The target is a thioredoxin family protein from a Chloroflexota bacterium.

Target sequence: MEQHMIELQILSTPDCPPCEIAMRIAQKLQGEFPDLSIEKIDMIEHPEVSVQYRIFSAPGVVINGKLEFVGAPKEKQLREKLRQIVTSAGA

Starting binder sequence: SKEEYEKLRKEALEVAKETIKEKKKEGYKLEKAKIRKIAPGTTFIFQLKNPKSKDDEDQIEIILIPNENGEIDEEEVLDLLEEIIENQ

Computed backbone of the complex, before any changes:
Amino acid sequence: MEQHMIELQILSTPDCPPCEIAMRIAQKLQGEFPDLSIEKIDMIEHPEVSVQYRIFSAPGVVINGKLEFVGAPKEKQLREKLRQIVTSAGA
Amino acid sequence: SKEEYEKLRKEALEVAKETIKEKKKEGYKLEKAKIRKIAPGTTFIFQLKNPKSKDDEDQIEIILIPNENGEIDEEEVLDLLEEIIENQ
Repeated sequence: MEQHMIELQILSTPDCPPCEIAMRIAQKLQGEFPDLSIEKIDMIEHPEVSVQYRIFSAPGVVINGKLEFVGAPKEKQLREKLRQIVTSAGA
Repeated sequence: SKEEYEKLRKEALEVAKETIKEKKKEGYKLEKAKIRKIAPGTTFIFQLKNPKSKDDEDQIEIILIPNENGEIDEEEVLDLLEEIIENQ
């Protein structure tokens, strides 16, 4: 397992504009959070992930194994969550 | 187990209905319904959009996930659609 302090997964479907926006926001924030790892999980290919996180909507944003957002987060909201996680990990 | 899967799936369906209710209060409406293959069958994706917004980020998709038999329950499709369009 690679050492990433923040593992972010975007639960997506094919051809999903808000999912693409969530991905772009997360990728933009990688510049501010170098330990941020981003993965896209296709809910059509992996329906068990929807059951695991009890989410039947896309996008879903899972961070370090916890569902944090339903729908595309605003950039400010995601930044604040990531700052919170980094601060907690550094303490 | 198949029983735990189905229980959790039913819980997620109820959460989806709650999400729909919340988005309707925010002004979201059904934009389109899409059909997608989800092995072994097909499912429906309901795309909700806030018509007051020109941004694609103000959309959300609701996806029905197959039951323990790998099939989509038609009654659940109708239940979700009814929840979406009620009082629109």

All structures and binding changes described here are computed predictions, not measurements.

The first mutant, Q59F, changes a binder loop and gives a predicted loss in binding. The glutamine rests against target P18, while the phenylalanine reaches both P17 and P18. Elsewhere, binder R36 gains a hydrogen bond to the backbone of target P14, but binder K34 loses its bond to the backbone of D15, and binder I45 and E57 lose their packing against T13 and K74. The bulky ring may gain its contact at the expense of the surrounding fit. The starting design remains the current lead.

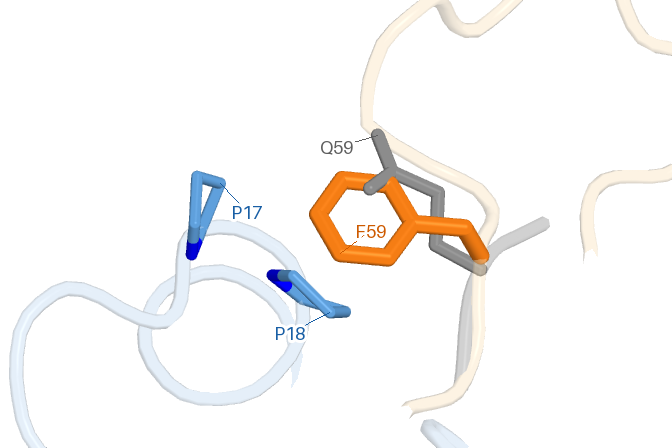
Q59F beside target P17 and P18, with the old side chain in gray, the new one in orange and target residues in blue. The close-ups each come from a single predicted structure, whose polar contacts are dashed; the discussion ignores those that don't recur across predictions.

I45L/E57K is expected to hurt badly. In the current lead, I45 on the second strand touches target T13, and loop residue E57 lies against target I21 and forms a salt bridge with K74. The mutant cannot be placed reliably on the target. Bringing one lysine up to another is a plausible cause, though the leucine may also contribute.

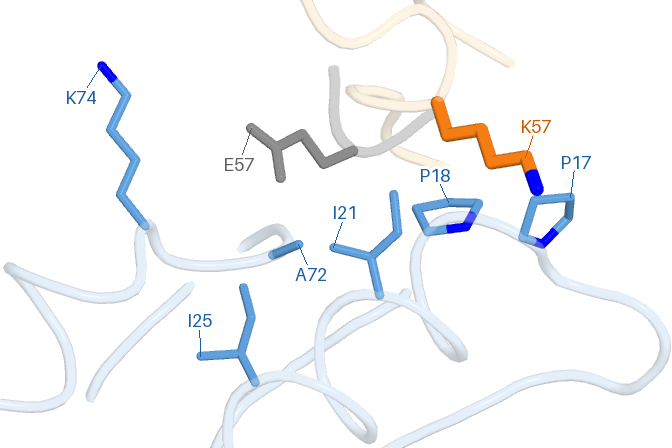
E57K with nearby target residues, including I21 and K74.

A large predicted loss follows from I63E, on the binder's third strand. The isoleucine sits among target T13, M43 and S57 while its backbone hydrogen bonds to that of F56. With glutamate, no dependable complex emerges, probably because a charge is costly to bury where a hydrophobic side chain fitted.

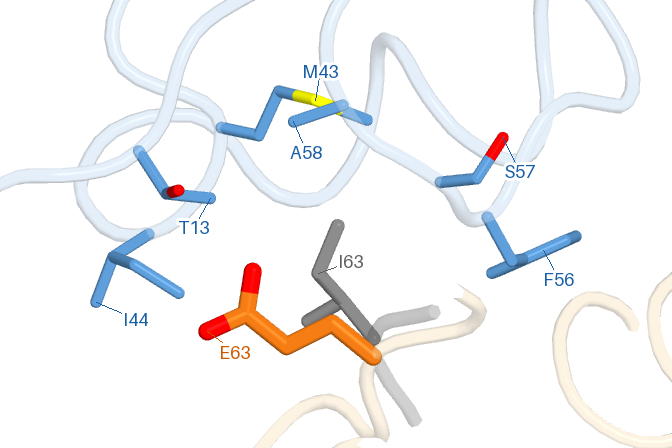
I63E among target residues including T13, M43, F56 and S57.

Pairing I38P with I60T is expected to hurt binding severely. Binder I38 reaches from a loop to target I44 and P47, and I60 on the third strand meets target S57. The mutant's position on the target is uncertain. Proline restricts the backbone and threonine offers less nonpolar surface, so either could be responsible.

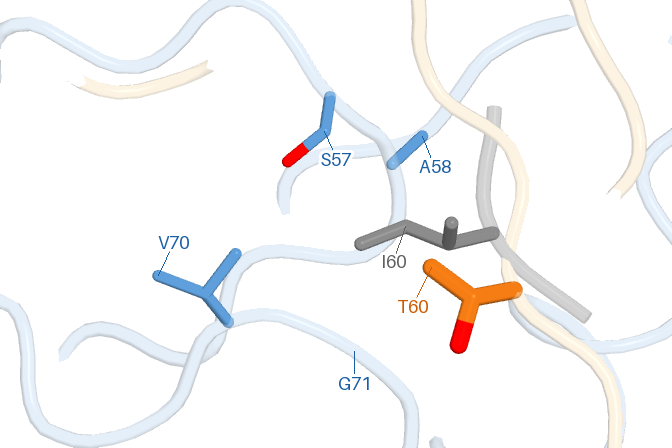
I60T near target S57, A58, V70 and G71.

K7R, in the binder's first helix, brings a predicted gain. Neither lysine nor arginine makes a lasting contact with the target here, and both are positively charged, so the contacts do not explain the result. This mutant becomes the current lead, and R7 is carried forward.

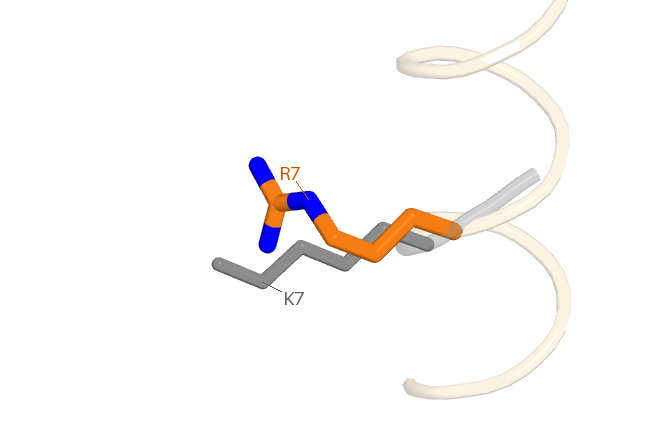
K7R on the binder, with no target residue close enough to be drawn.

For R9K/I60V, the predicted loss is large. Binder R9 lies along target V51 and F56 from the first helix, and I60 now touches target V70 as well as S57. Both replacements look conservative, yet the mutant has no trustworthy binding orientation. Each trims a side chain used for packing, which may matter more than preserving charge or hydrophobic character.

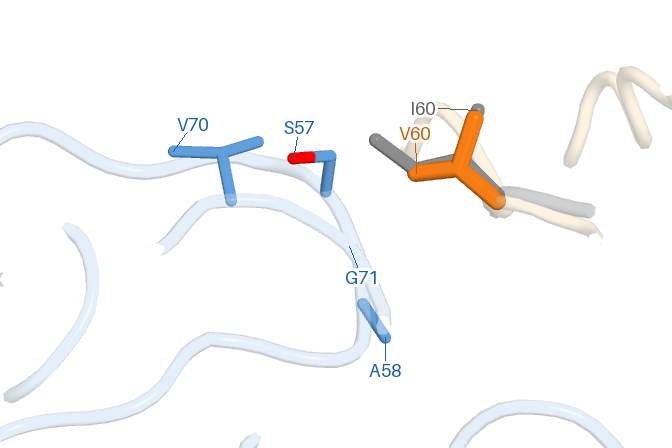
I60V facing target S57, A58, V70 and G71.

The first-helix mutant L13D/A16V is expected to hurt. Both original residues touch target F56; the valine still does, but the aspartate does not. Binder Y5 also loses target V51, and R9 loses V51 and F56. New contacts from binder V15 to target R54 and F56, and from binder K23 to the backbone of V70, do not compensate. The helix seems to shift, whether from the new charge or the added bulk.

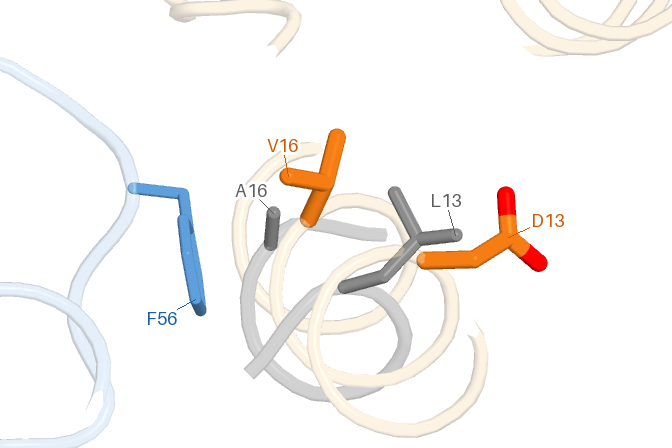
L13D and A16V around target F56.

L13M/I60E produces a steep predicted loss. The current lead uses L13 against target F56 and I60 against target S57 and V70, whereas the mutant yields no reliable arrangement to inspect. A carboxylate beside the nonpolar V70 is a reasonable suspect, but this pair does not separate it from the methionine.

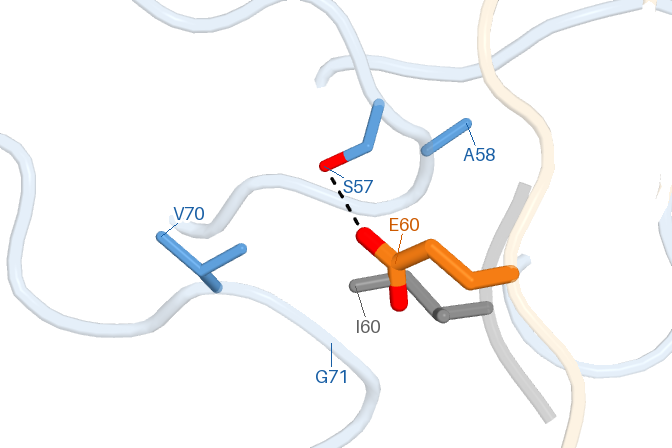
I60E alongside target S57, A58, V70 and G71.

K23Y/I60L is expected to hurt a great deal. Binder K23, in the first helix, only grazes target V70, which I60 also contacts. The mutant's placement is too uncertain to assign new contacts. Leucine keeps the size and greasiness of isoleucine but branches differently, so shape may matter at position 60, or the tyrosine may crowd the same patch.

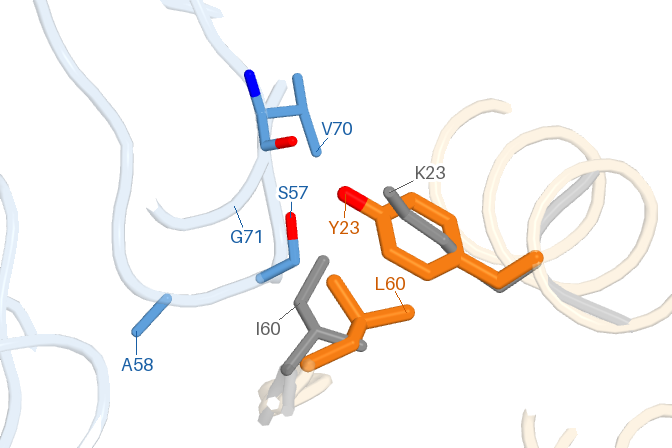
K23Y and I60L, overlaid on the earlier design's pose, near target S57, A58, V70 and G71.

On its own, I60K gives a large predicted loss. The isoleucine's fit against target S57 and V70 gives way to a complex with no well-defined geometry. Here the damage can be assigned to binder position 60 alone. A long, charged side chain appears poorly suited to this spot, and the earlier pairs are consistent with a preference for isoleucine.

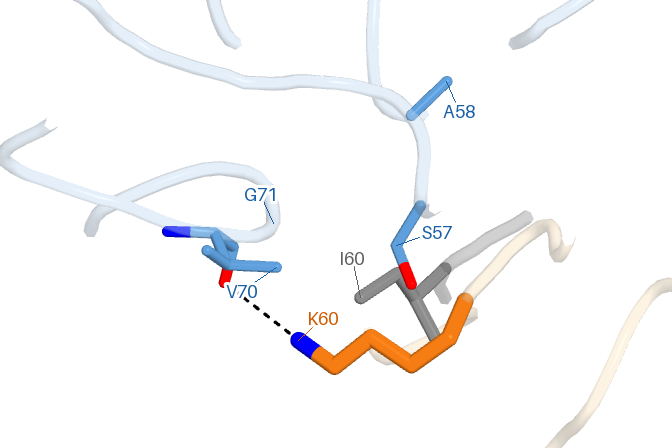
I60K next to target S57, A58, V70 and G71.

With A16K/I62D, the prediction is a heavy loss. Binder A16 sits against target F56, and I62 on the third strand only brushes F56 and S57. No convincing bound arrangement remains. Both replacements put charge near the target's aromatic ring, and aspartate is also a poor strand former, so the binder's own fold could suffer too.

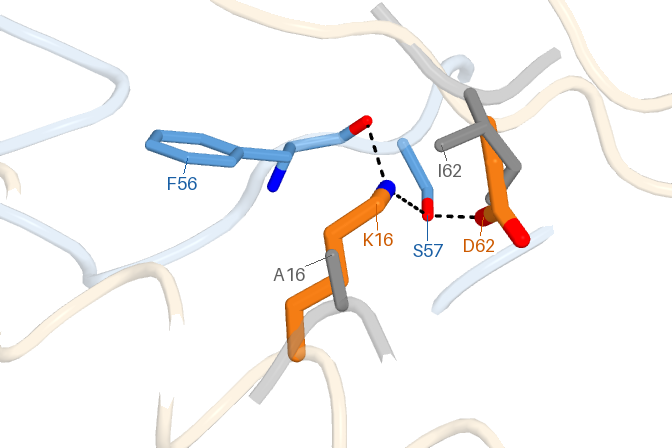
A16K and I62D near target F56 and S57.

E57D/I65V is expected to leave binding essentially unchanged. In one binder loop, aspartate keeps the salt bridge to target K74 and the contact with I21, though it no longer packs against K74. In another, valine meets target P47, S50 and F56 just as isoleucine does. Binder D55 gains a salt bridge to K74, while binder I38 and D56 pick up target P47 and I21, respectively. Shorter side chains of the same chemistry seem tolerated, but the mutant is not carried forward.

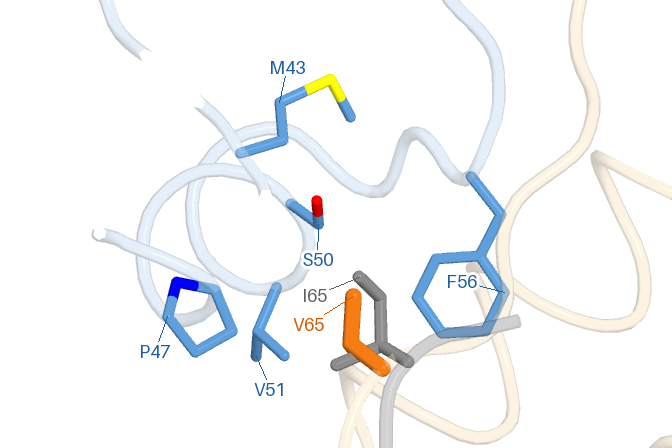
I65V among target residues including P47, S50 and F56.

L13M/E61R is expected to hurt considerably. Methionine keeps the leucine's contact with target F56. On the binder's third strand, arginine preserves the glutamate's hydrogen bond to target T13, its packing against C16 and its backbone pairing with A58. It even adds hydrogen bonds to the backbone of target P14 and D15, and binder P66 gains P47. These contacts do not account for the loss. The charge reversal or the more flexible methionine may carry a cost, and a busier interface need not be a better one.

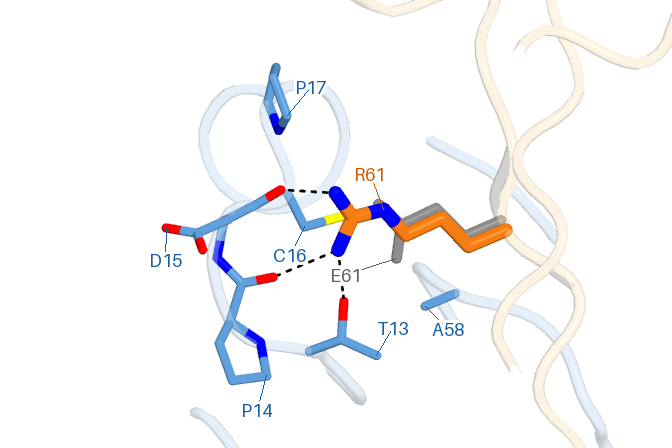
E61R with target T13, P14, D15, C16, P17 and A58.

R36M, on the binder's first strand, leads to a predicted loss. Arginine forms a salt bridge with target D15 and leans on I44, whereas methionine touches only P14. The likely explanation is that a nonpolar contact with proline cannot replace the charge pairing and packing that arginine supplies.

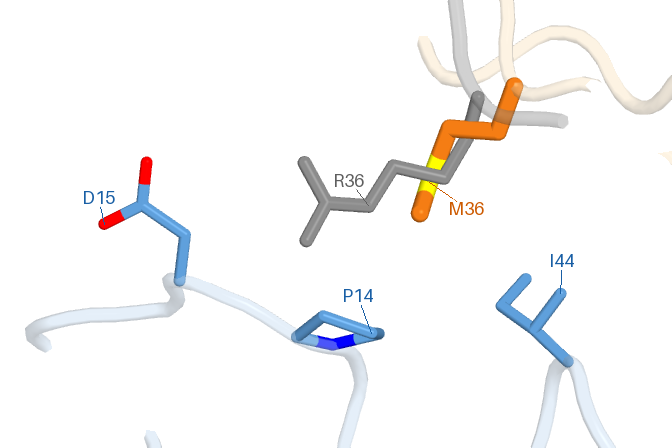
R36M near target P14, D15 and I44.

The single replacement L13Y is expected to hurt. Both leucine and tyrosine reach from the binder's first helix to target F56, so the contacts alone give no reason. The larger, more polar ring may fit less well than leucine; an aromatic target residue does not necessarily call for an aromatic partner.

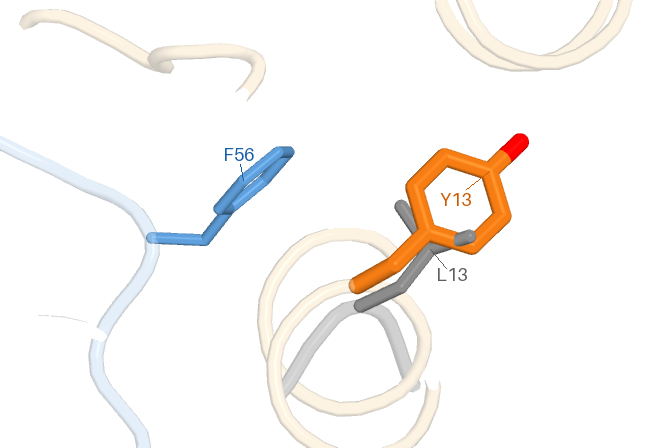
L13Y beside target F56.

P40K/Q59D, with both replacements in binder loops, is expected to help. Position 40 has no persistent target contact before or after, and aspartate rests against target P18 as glutamine did. Binder I38 loses its contact with target I44, so the contacts offer no clear source for the gain. Extra negative charge might suit a loop that lies near target K74, or removing the proline might relax the other loop, but neither replacement is tested alone. Both join R7 in the current lead.

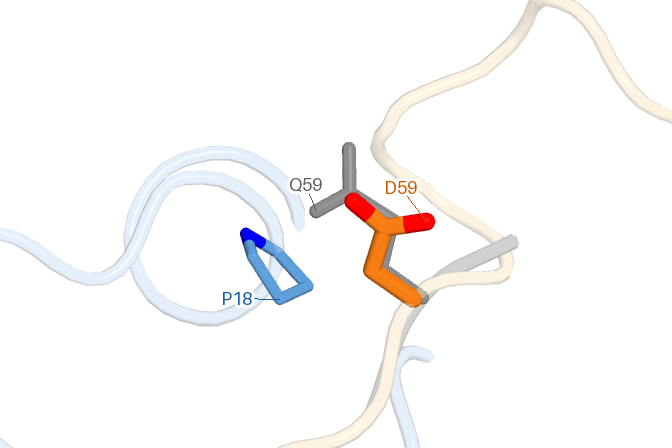
Q59D beside target P18.

L8Y/I65T results in a large predicted loss. In the binder's first helix, tyrosine keeps the leucine's contact with target V51 and adds R54. Threonine at position 65 retains target P47 and F56 but loses S50, while binder L64 gains F56. Since the similarly sized valine was tolerated at 65, a hydroxyl in this largely nonpolar patch may be the problem, although the bulkier tyrosine cannot be excluded. The current lead is kept.

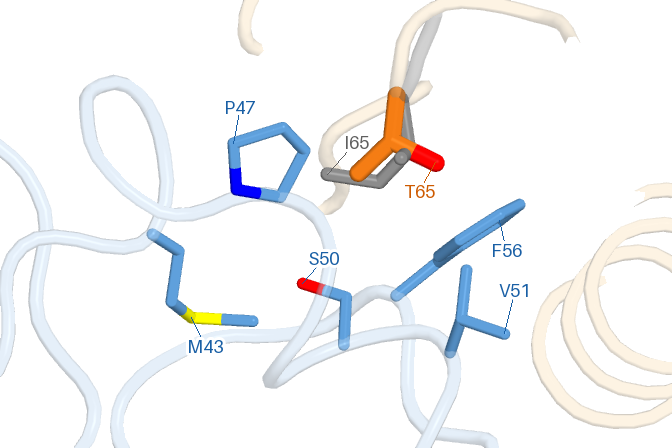
I65T with target M43, P47, S50, V51 and F56.

The best design overall is K7R/P40K/Q59D, which shows a large predicted gain over the start and has a confidently modelled interface.

Final binder sequence: SKEEYERLRKEALEVAKETIKEKKKEGYKLEKAKIRKIAKGTTFIFQLKNPKSKDDEDDIEIILIPNENGEIDEEEVLDLLEEIIENQ

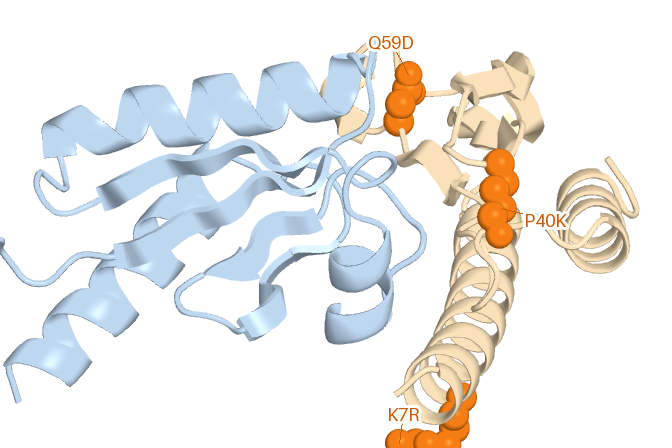
The whole final complex, with the target in pale blue, the binder in pale orange and the side chains of K7R, P40K and Q59D as orange spheres.

The predictions favor a binder that surrounds target F56 and V51 with closely fitting, mostly nonpolar groups. The binder's first helix supplies Y5, L8, R9, A12, L13 and A16, with E11 pairing with target R54 alongside. Leucine is preferred to tyrosine at binder position 13, and position 65 appears to suit a branched hydrophobic residue, either isoleucine or valine. On the third strand, binder E61 and I63 make backbone hydrogen bonds to target A58 and F56. Isoleucine is best kept at both 60 and 63: a charged replacement at either is enough for a large predicted loss, and every mutant altering position 60 fares badly, though most carry a second change.

Around that center, the predictions favor complementary charges, with binder R36 facing target D15 and an acidic loop, including E57 and D58, facing target K74. They also favor R7 and the combination of K40 with D59, for reasons the contacts leave open. The changes to avoid are charges in the hydrophobic patches, aromatic rings at binder positions 13 and 59, and loss of the salt bridge at 36. Charge reversals at 57 and 61 also look risky, although each is seen only together with another replacement.